Biochemist: The target is a GRAM domain-containing protein: MKRLPKKDVEQFWKKKEEDIGEKIEGRNMAEFIGGYQNFSGPILGILFYTESAFYFQTFPRQKALFSFMRAEQPEREENRLNFRILWSDVEKIDIPPRKYPFLALLSPPDYRIFIDYQSNRQKMTLALTMHCQEDRSRLIDFYKDRKIKKEW

The starting design is a 68-residue minibinder: MTEREKELQRQVFRVISRARDNGIINEEQAEQVFLLIMGAGHIDFTDPNLTREQVIREVEEAVEENRQ

Predicted starting complex, target first:
Amino acid sequence: MKRLPKKDVEQFWKKKEEDIGEKIEGRNMAEFIGGYQNFSGPILGILFYTESAFYFQTFPRQKALFSFMRAEQPEREENRLNFRILWSDVEKIDIPPRKYPFLALLSPPDYRIFIDYQSNRQKMTLALTMHCQEDRSRLIDFYKDRKIKKEW
Amino acid sequence: MTEREKELQRQVFRVISRARDNGIINEEQAEQVFLLIMGAGHIDFTDPNLTREQVIREVEEAVEENRQ
């Protein structure tokens, strides 16, 4: 039986909220394409965001689970991609241009999102592919709503 | 992460996305499948004998177990 109970999903996210100390306002799966340090995608992970920040995290490899059992192990998580970007450092969020309806039928869906942010006084552009249109719209709406309120 | 592992994980993303786009599973169910495969360690992506077809089959089975 290949089923993850709803309770386990709820506990996973509850623990994540406890670990970061802030409520998660939205979440979805995504592919990282580029624009953070020297990492190169595509790398599959989870995207989630709070009132203060936007997060991307990957899952440990099987061998990393085994390594977790060792006391005082040197950090061997091998450039594993995990990051947080404060909303106050985000300058702009863009999506690809719309296609005319005829051309859209000939092309695969394009769920890319581009996030311009400041890192160490440098302008960077994060690129991700979202799982679906609704995930992308929800993130953009959250950002716009918070920016209008100027809570960061 | 090797290019082979990236390709295998990309199949997970593709199968789940297609199932959601086709209405076979909803957002909650897509998350359940994703977390089962990627978070609970149901597939060992470092296994040199694992094939693309096996990954697709595993994810499709998980989708079927979780469909409405």

Where do they meet?

Structural biologist: Binder helix 1 lies against target M29, E31, L44 and H131. Helix 2 meets a hydrophobic patch around target V9, F12 and F59, and helix 3 reaches the target's N-terminus. All structures and binding effects here, however plausible, are computed rather than measured.

Biochemist: True or false: Q32E, G39L and N66Y together would cost the binder some predicted binding.

Structural biologist: True, a great deal. L39 packs against target F12 and F59, but binder positions 32 and 66 lose their hydrogen bonds to the target's N-terminal backbone, and binder E28 loses its salt bridge to target K6. This variant cannot apportion the blame.

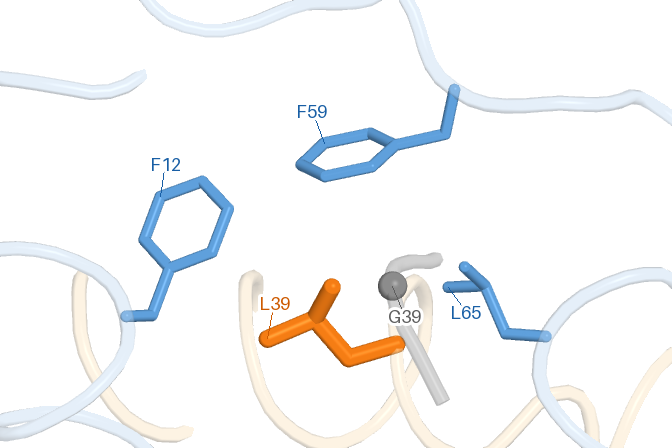
G39L with target F12, F59 and L65; in close-ups, old side chains are gray, new ones orange and target residues blue. Throughout, dashed lines are the polar contacts of just the one model drawn; only those that persist from model to model count as bonds in the text.

Biochemist: Does N66Y alone weaken the interaction?

Structural biologist: No, it is predicted to be essentially unaffected. The tyrosine trades a hydrogen bond to target K2's backbone for one to L4's, and rests on R3 and L4. That points to Q32E, G39L or the combination for the previous loss. The start remains the incumbent.

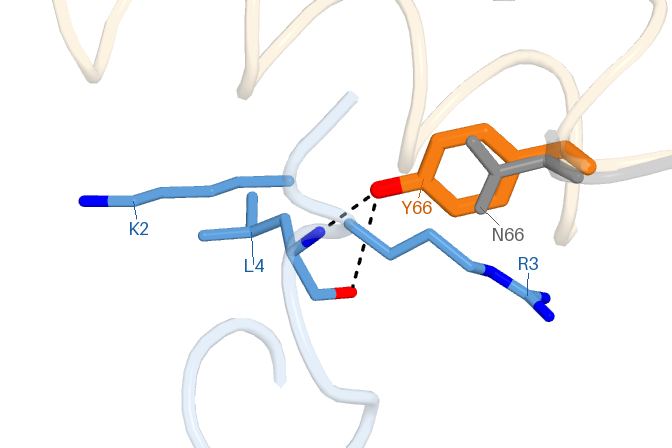
N66Y with target K2, R3 and L4.

Biochemist: Is binding worse or better with F34T, L35W and G41S?

Structural biologist: Neither, by prediction, so none is kept. T34 gives up target L44, G45 and I46, while the larger W35 picks up I46 and L4, perhaps compensating. S41 makes no lasting contact.

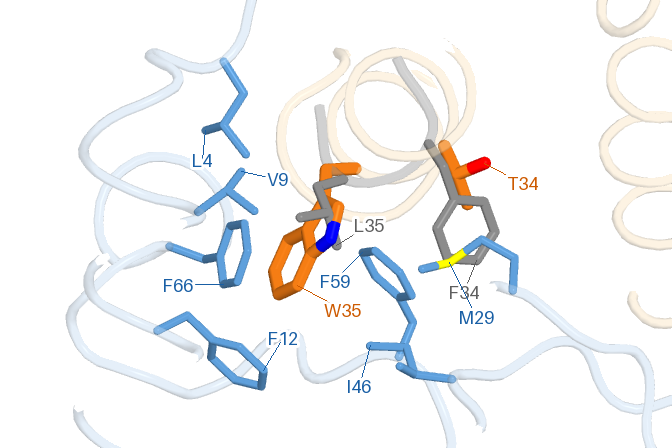
L35W and F34T with target L4, V9, F12, M29, I46, F59 and F66.

Biochemist: True or false: R10H would cost some binding.

Structural biologist: False; the predicted gain is large. The arginine lay against target P42, whereas histidine packs against target E31 and hydrogen-bonds to it. Binder Q9 and V12 also settle onto target L44, so the compact ring may seat helix 1 better. This becomes the incumbent.

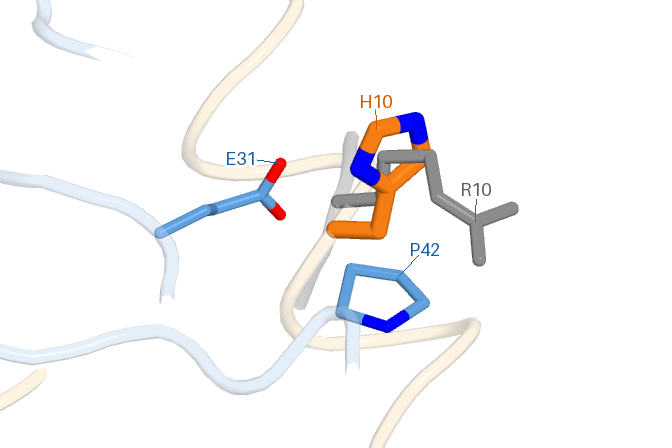
R10H with target E31 and P42.

Biochemist: Do E5D, F34V and L35Y weaken the interaction?

Structural biologist: Yes, in the prediction. D5 keeps the salt bridge to target R61, but V34 loses target L44 and I46. Y35 hydrogen-bonds to target W13 while binder E31 loses that bond, so the tyrosine may be displacing a useful partner.

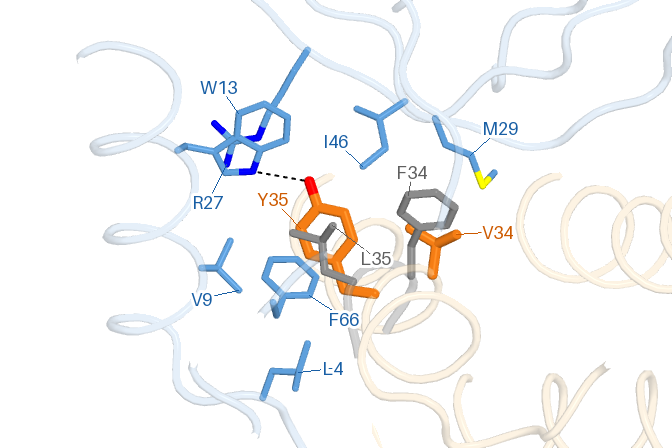
L35Y and F34V with target L4, V9, W13, R27, M29, I46 and F66.

Biochemist: Is binding worse or better with V12D, E27K and E31K?

Structural biologist: Far worse by prediction, with no reliable pose to read contacts from. In the incumbent, V12 touches target L44, while E27 and E31 pair with target R138 and R27. Putting a charge against leucine and reversing those acids could each hurt.

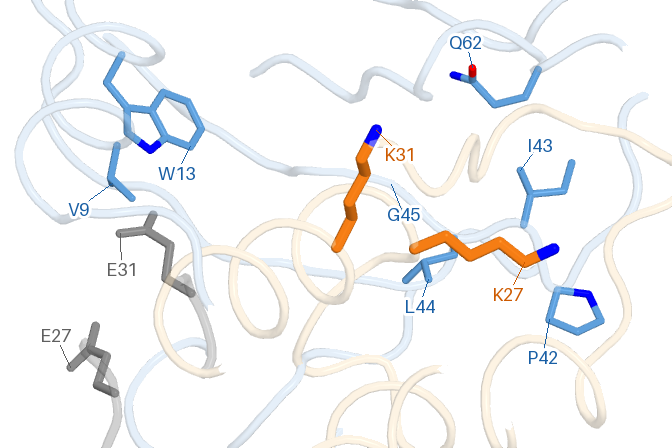
E31K and E27K, laid onto the incumbent's pose, with target V9, W13, P42, I43, L44, G45 and Q62.

Biochemist: True or false: T46Q would cost some binding.

Structural biologist: False; predicted binding is retained. Either side chain in this binder loop leans on target R61, and the incumbent stays.

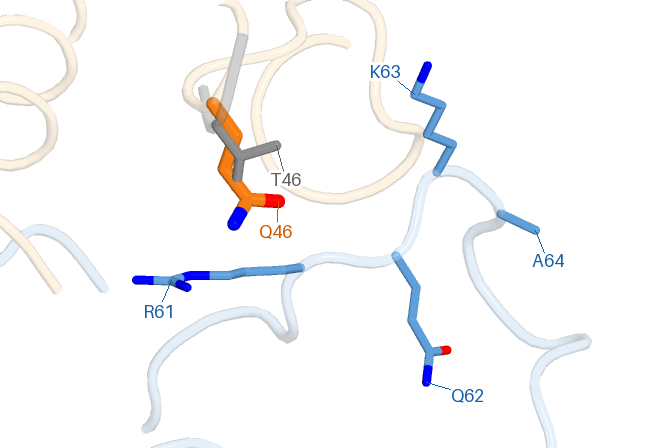
T46Q with target R61, Q62, K63 and A64.

Biochemist: Do F13S, G41Y and T46K weaken the interaction?

Structural biologist: Yes, modelled binding weakens. F13 spans target M29, A30, E31, L44 and T129 through H131; serine retains only E31 and L44. Y41 reaches target R61, and K46 leaves it to pair with target E77. Losing the ring is the likeliest cause, though it is not isolated.

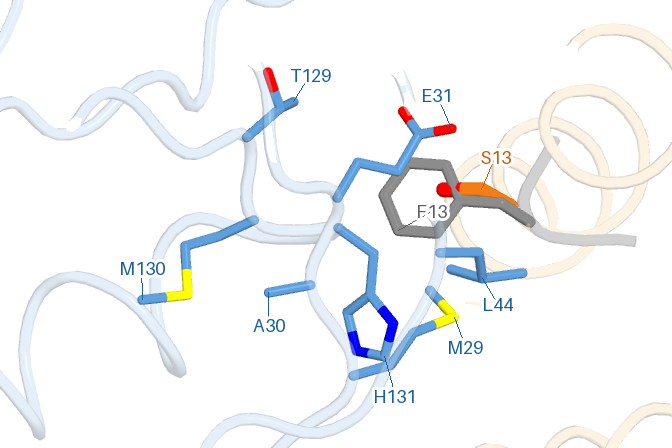
F13S with target M29, A30, E31, L44, T129, M130 and H131.

Biochemist: Is binding worse or better with L36M?

Structural biologist: Neither, as computed, so leucine stays. Methionine is similarly hydrophobic and covers the same target residues, K2, R3 and L4.

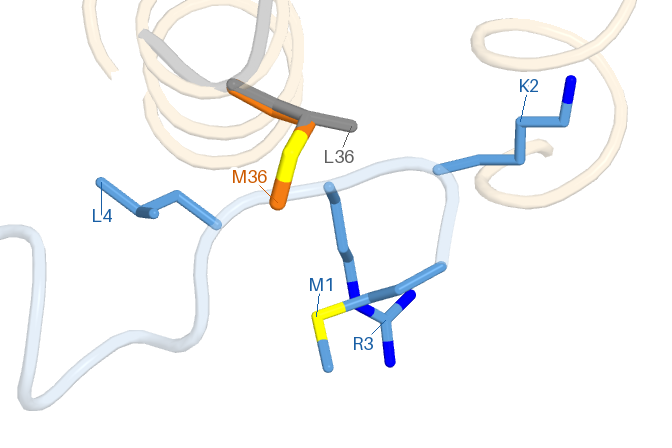
L36M with target M1, K2, R3 and L4.

Biochemist: True or false: the binder's E31S would cost some binding.

Structural biologist: True, predicted binding falls. Glutamate touches target V9, accepts a hydrogen bond from W13 and forms a salt bridge with R27. Serine holds none of these, presumably lacking both the reach and the charge.

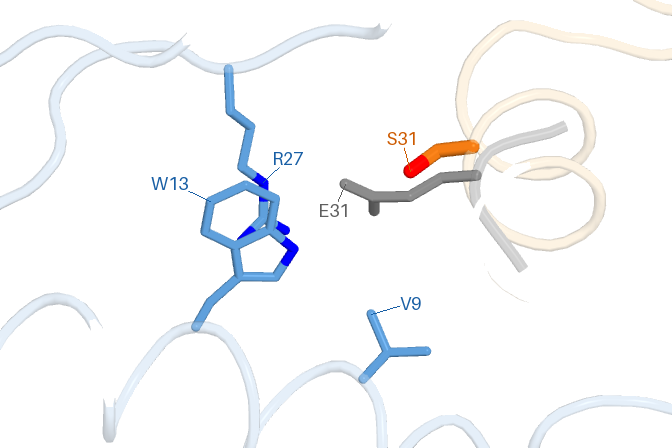
Binder E31S with target V9, W13 and R27.

Biochemist: Do K6Y, R20N and E31A weaken the interaction?

Structural biologist: Yes, in the model, and the pose shifts. A31 cannot make glutamate's polar bonds, and N20 exchanges the salt bridge with target D135 for a hydrogen bond to Q133's backbone. Y6 bonds to target E31 while binder H10 loses it. Several anchors go at once, so the cause is uncertain.

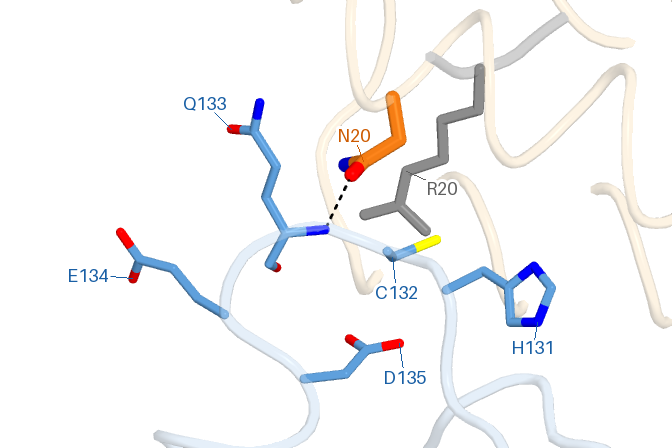
R20N with target H131, C132, Q133, E134 and D135.

Biochemist: Is binding worse or better with H10R, E31D and L36F?

Structural biologist: Predicted to be far worse. R10 returns to target P42, undoing the earlier gain, which probably explains much of the drop. The shorter D31 still pairs with target R27 but misses V9 and W13. F36 keeps leucine's partners.

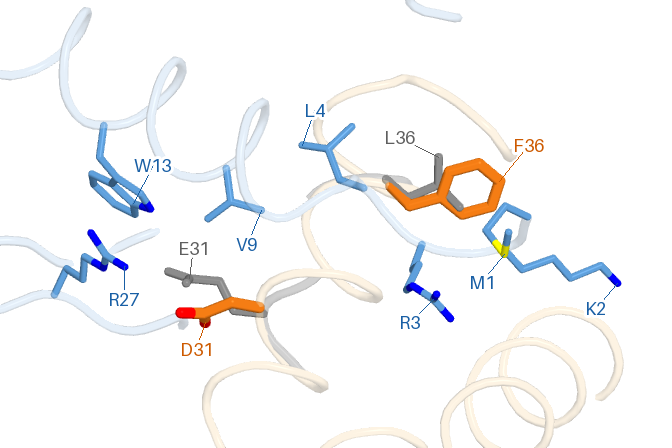
L36F and E31D with target M1, K2, R3, L4, V9, W13 and R27.

Biochemist: True or false: D21N, V33I and A62L would cost some binding.

Structural biologist: False; the design gains predicted binding. D21 hydrogen-bonded to target Y111, whereas N21 bonds to target H131's backbone and packs against C132. An amide can donate a hydrogen bond, which may suit that loop. I33 still only grazes target K2 and R3, and L62, like alanine, touches K2. No edit can be credited alone, and all three enter the incumbent.

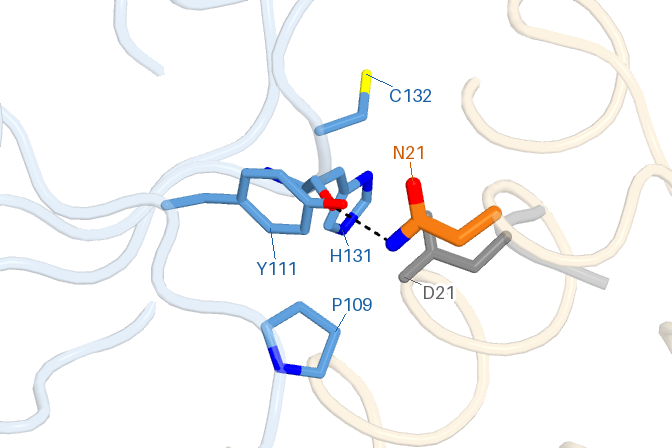
D21N with target P109, Y111, H131 and C132.

Biochemist: Does the binder's M1I weaken the interaction?

Structural biologist: No, the prediction hardly moves, and methionine stays. It only brushes target I43 and E75, so isoleucine's lack of a steady contact seems to cost little.

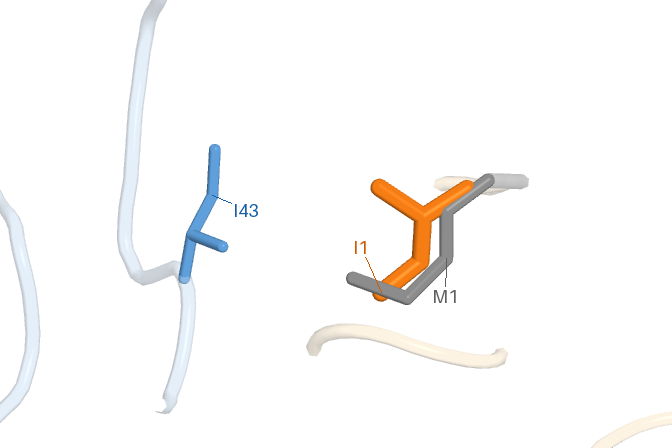
Binder M1I with target I43.

Biochemist: Is binding worse or better with G41H?

Structural biologist: Neither, in the model. Histidine packs against target Q62, which glycine only skims, but the added contact brings no evident benefit and is not kept.

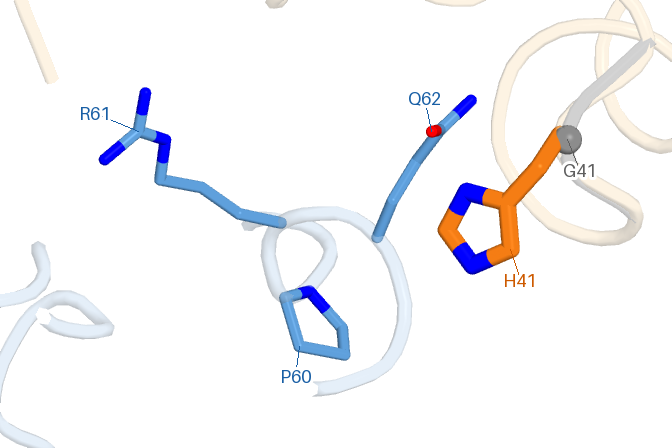
G41H with target P60, R61 and Q62.

Biochemist: True or false: E27R would cost some binding.

Structural biologist: False; predicted binding holds, and the incumbent stays. Glutamate pairs with target R138 but sits near the like-charged D135. Arginine escapes that repulsion, yet lies against the positive R138, so the effects may cancel.

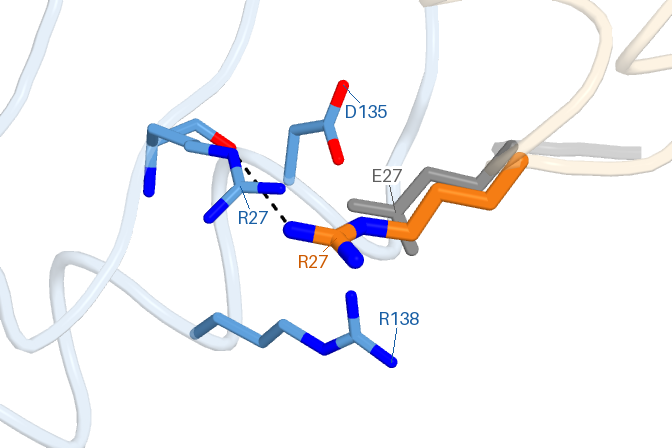
E27R with target R27, D135 and R138.

Biochemist: Which design is best overall?

Structural biologist: The one carrying R10H, D21N, V33I and A62L, predicted to bind far better than the start, with a confidently modelled interface: MTEREKELQHQVFRVISRARNNGIINEEQAEQIFLLIMGAGHIDFTDPNLTREQVIREVEELVEENRQ

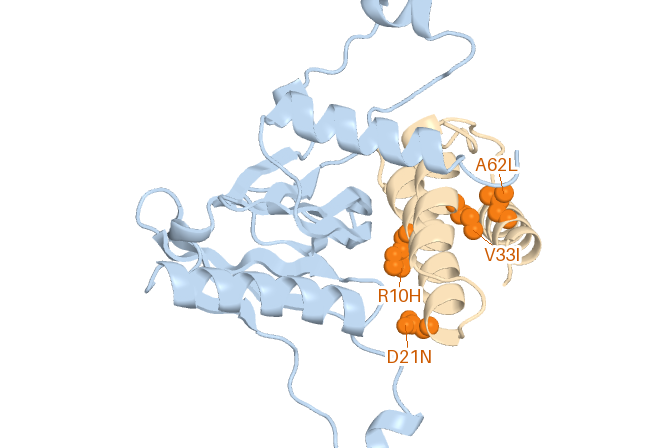
The final complex, with the target pale blue, the binder pale orange and side chains that differ from the start as orange spheres.

Biochemist: What does this target want from a binder?

Structural biologist: The predictions most clearly favor histidine at binder position 10, facing target E31, and glutamate at binder position 31, reaching target W13 and R27. Combined edits also suggest an aromatic at 13 near target L44 and H131, arginine at 20 beside target D135, and asparagine at 21 against the target's H131 loop. Hydrophobic side chains at binder 34 and 35 cover the patch around target F59, with some room to redistribute bulk.

Binder positions 1, 27, 36, 41, 46 and 66 each tolerate a substitution without predicted gain. The predictions argue against arginine at 10 and against shortening or reversing the acid at 31. More tentatively, they disfavor a small residue at 13, an acid at 12, and pairing an acid at 32 with bulk at 39.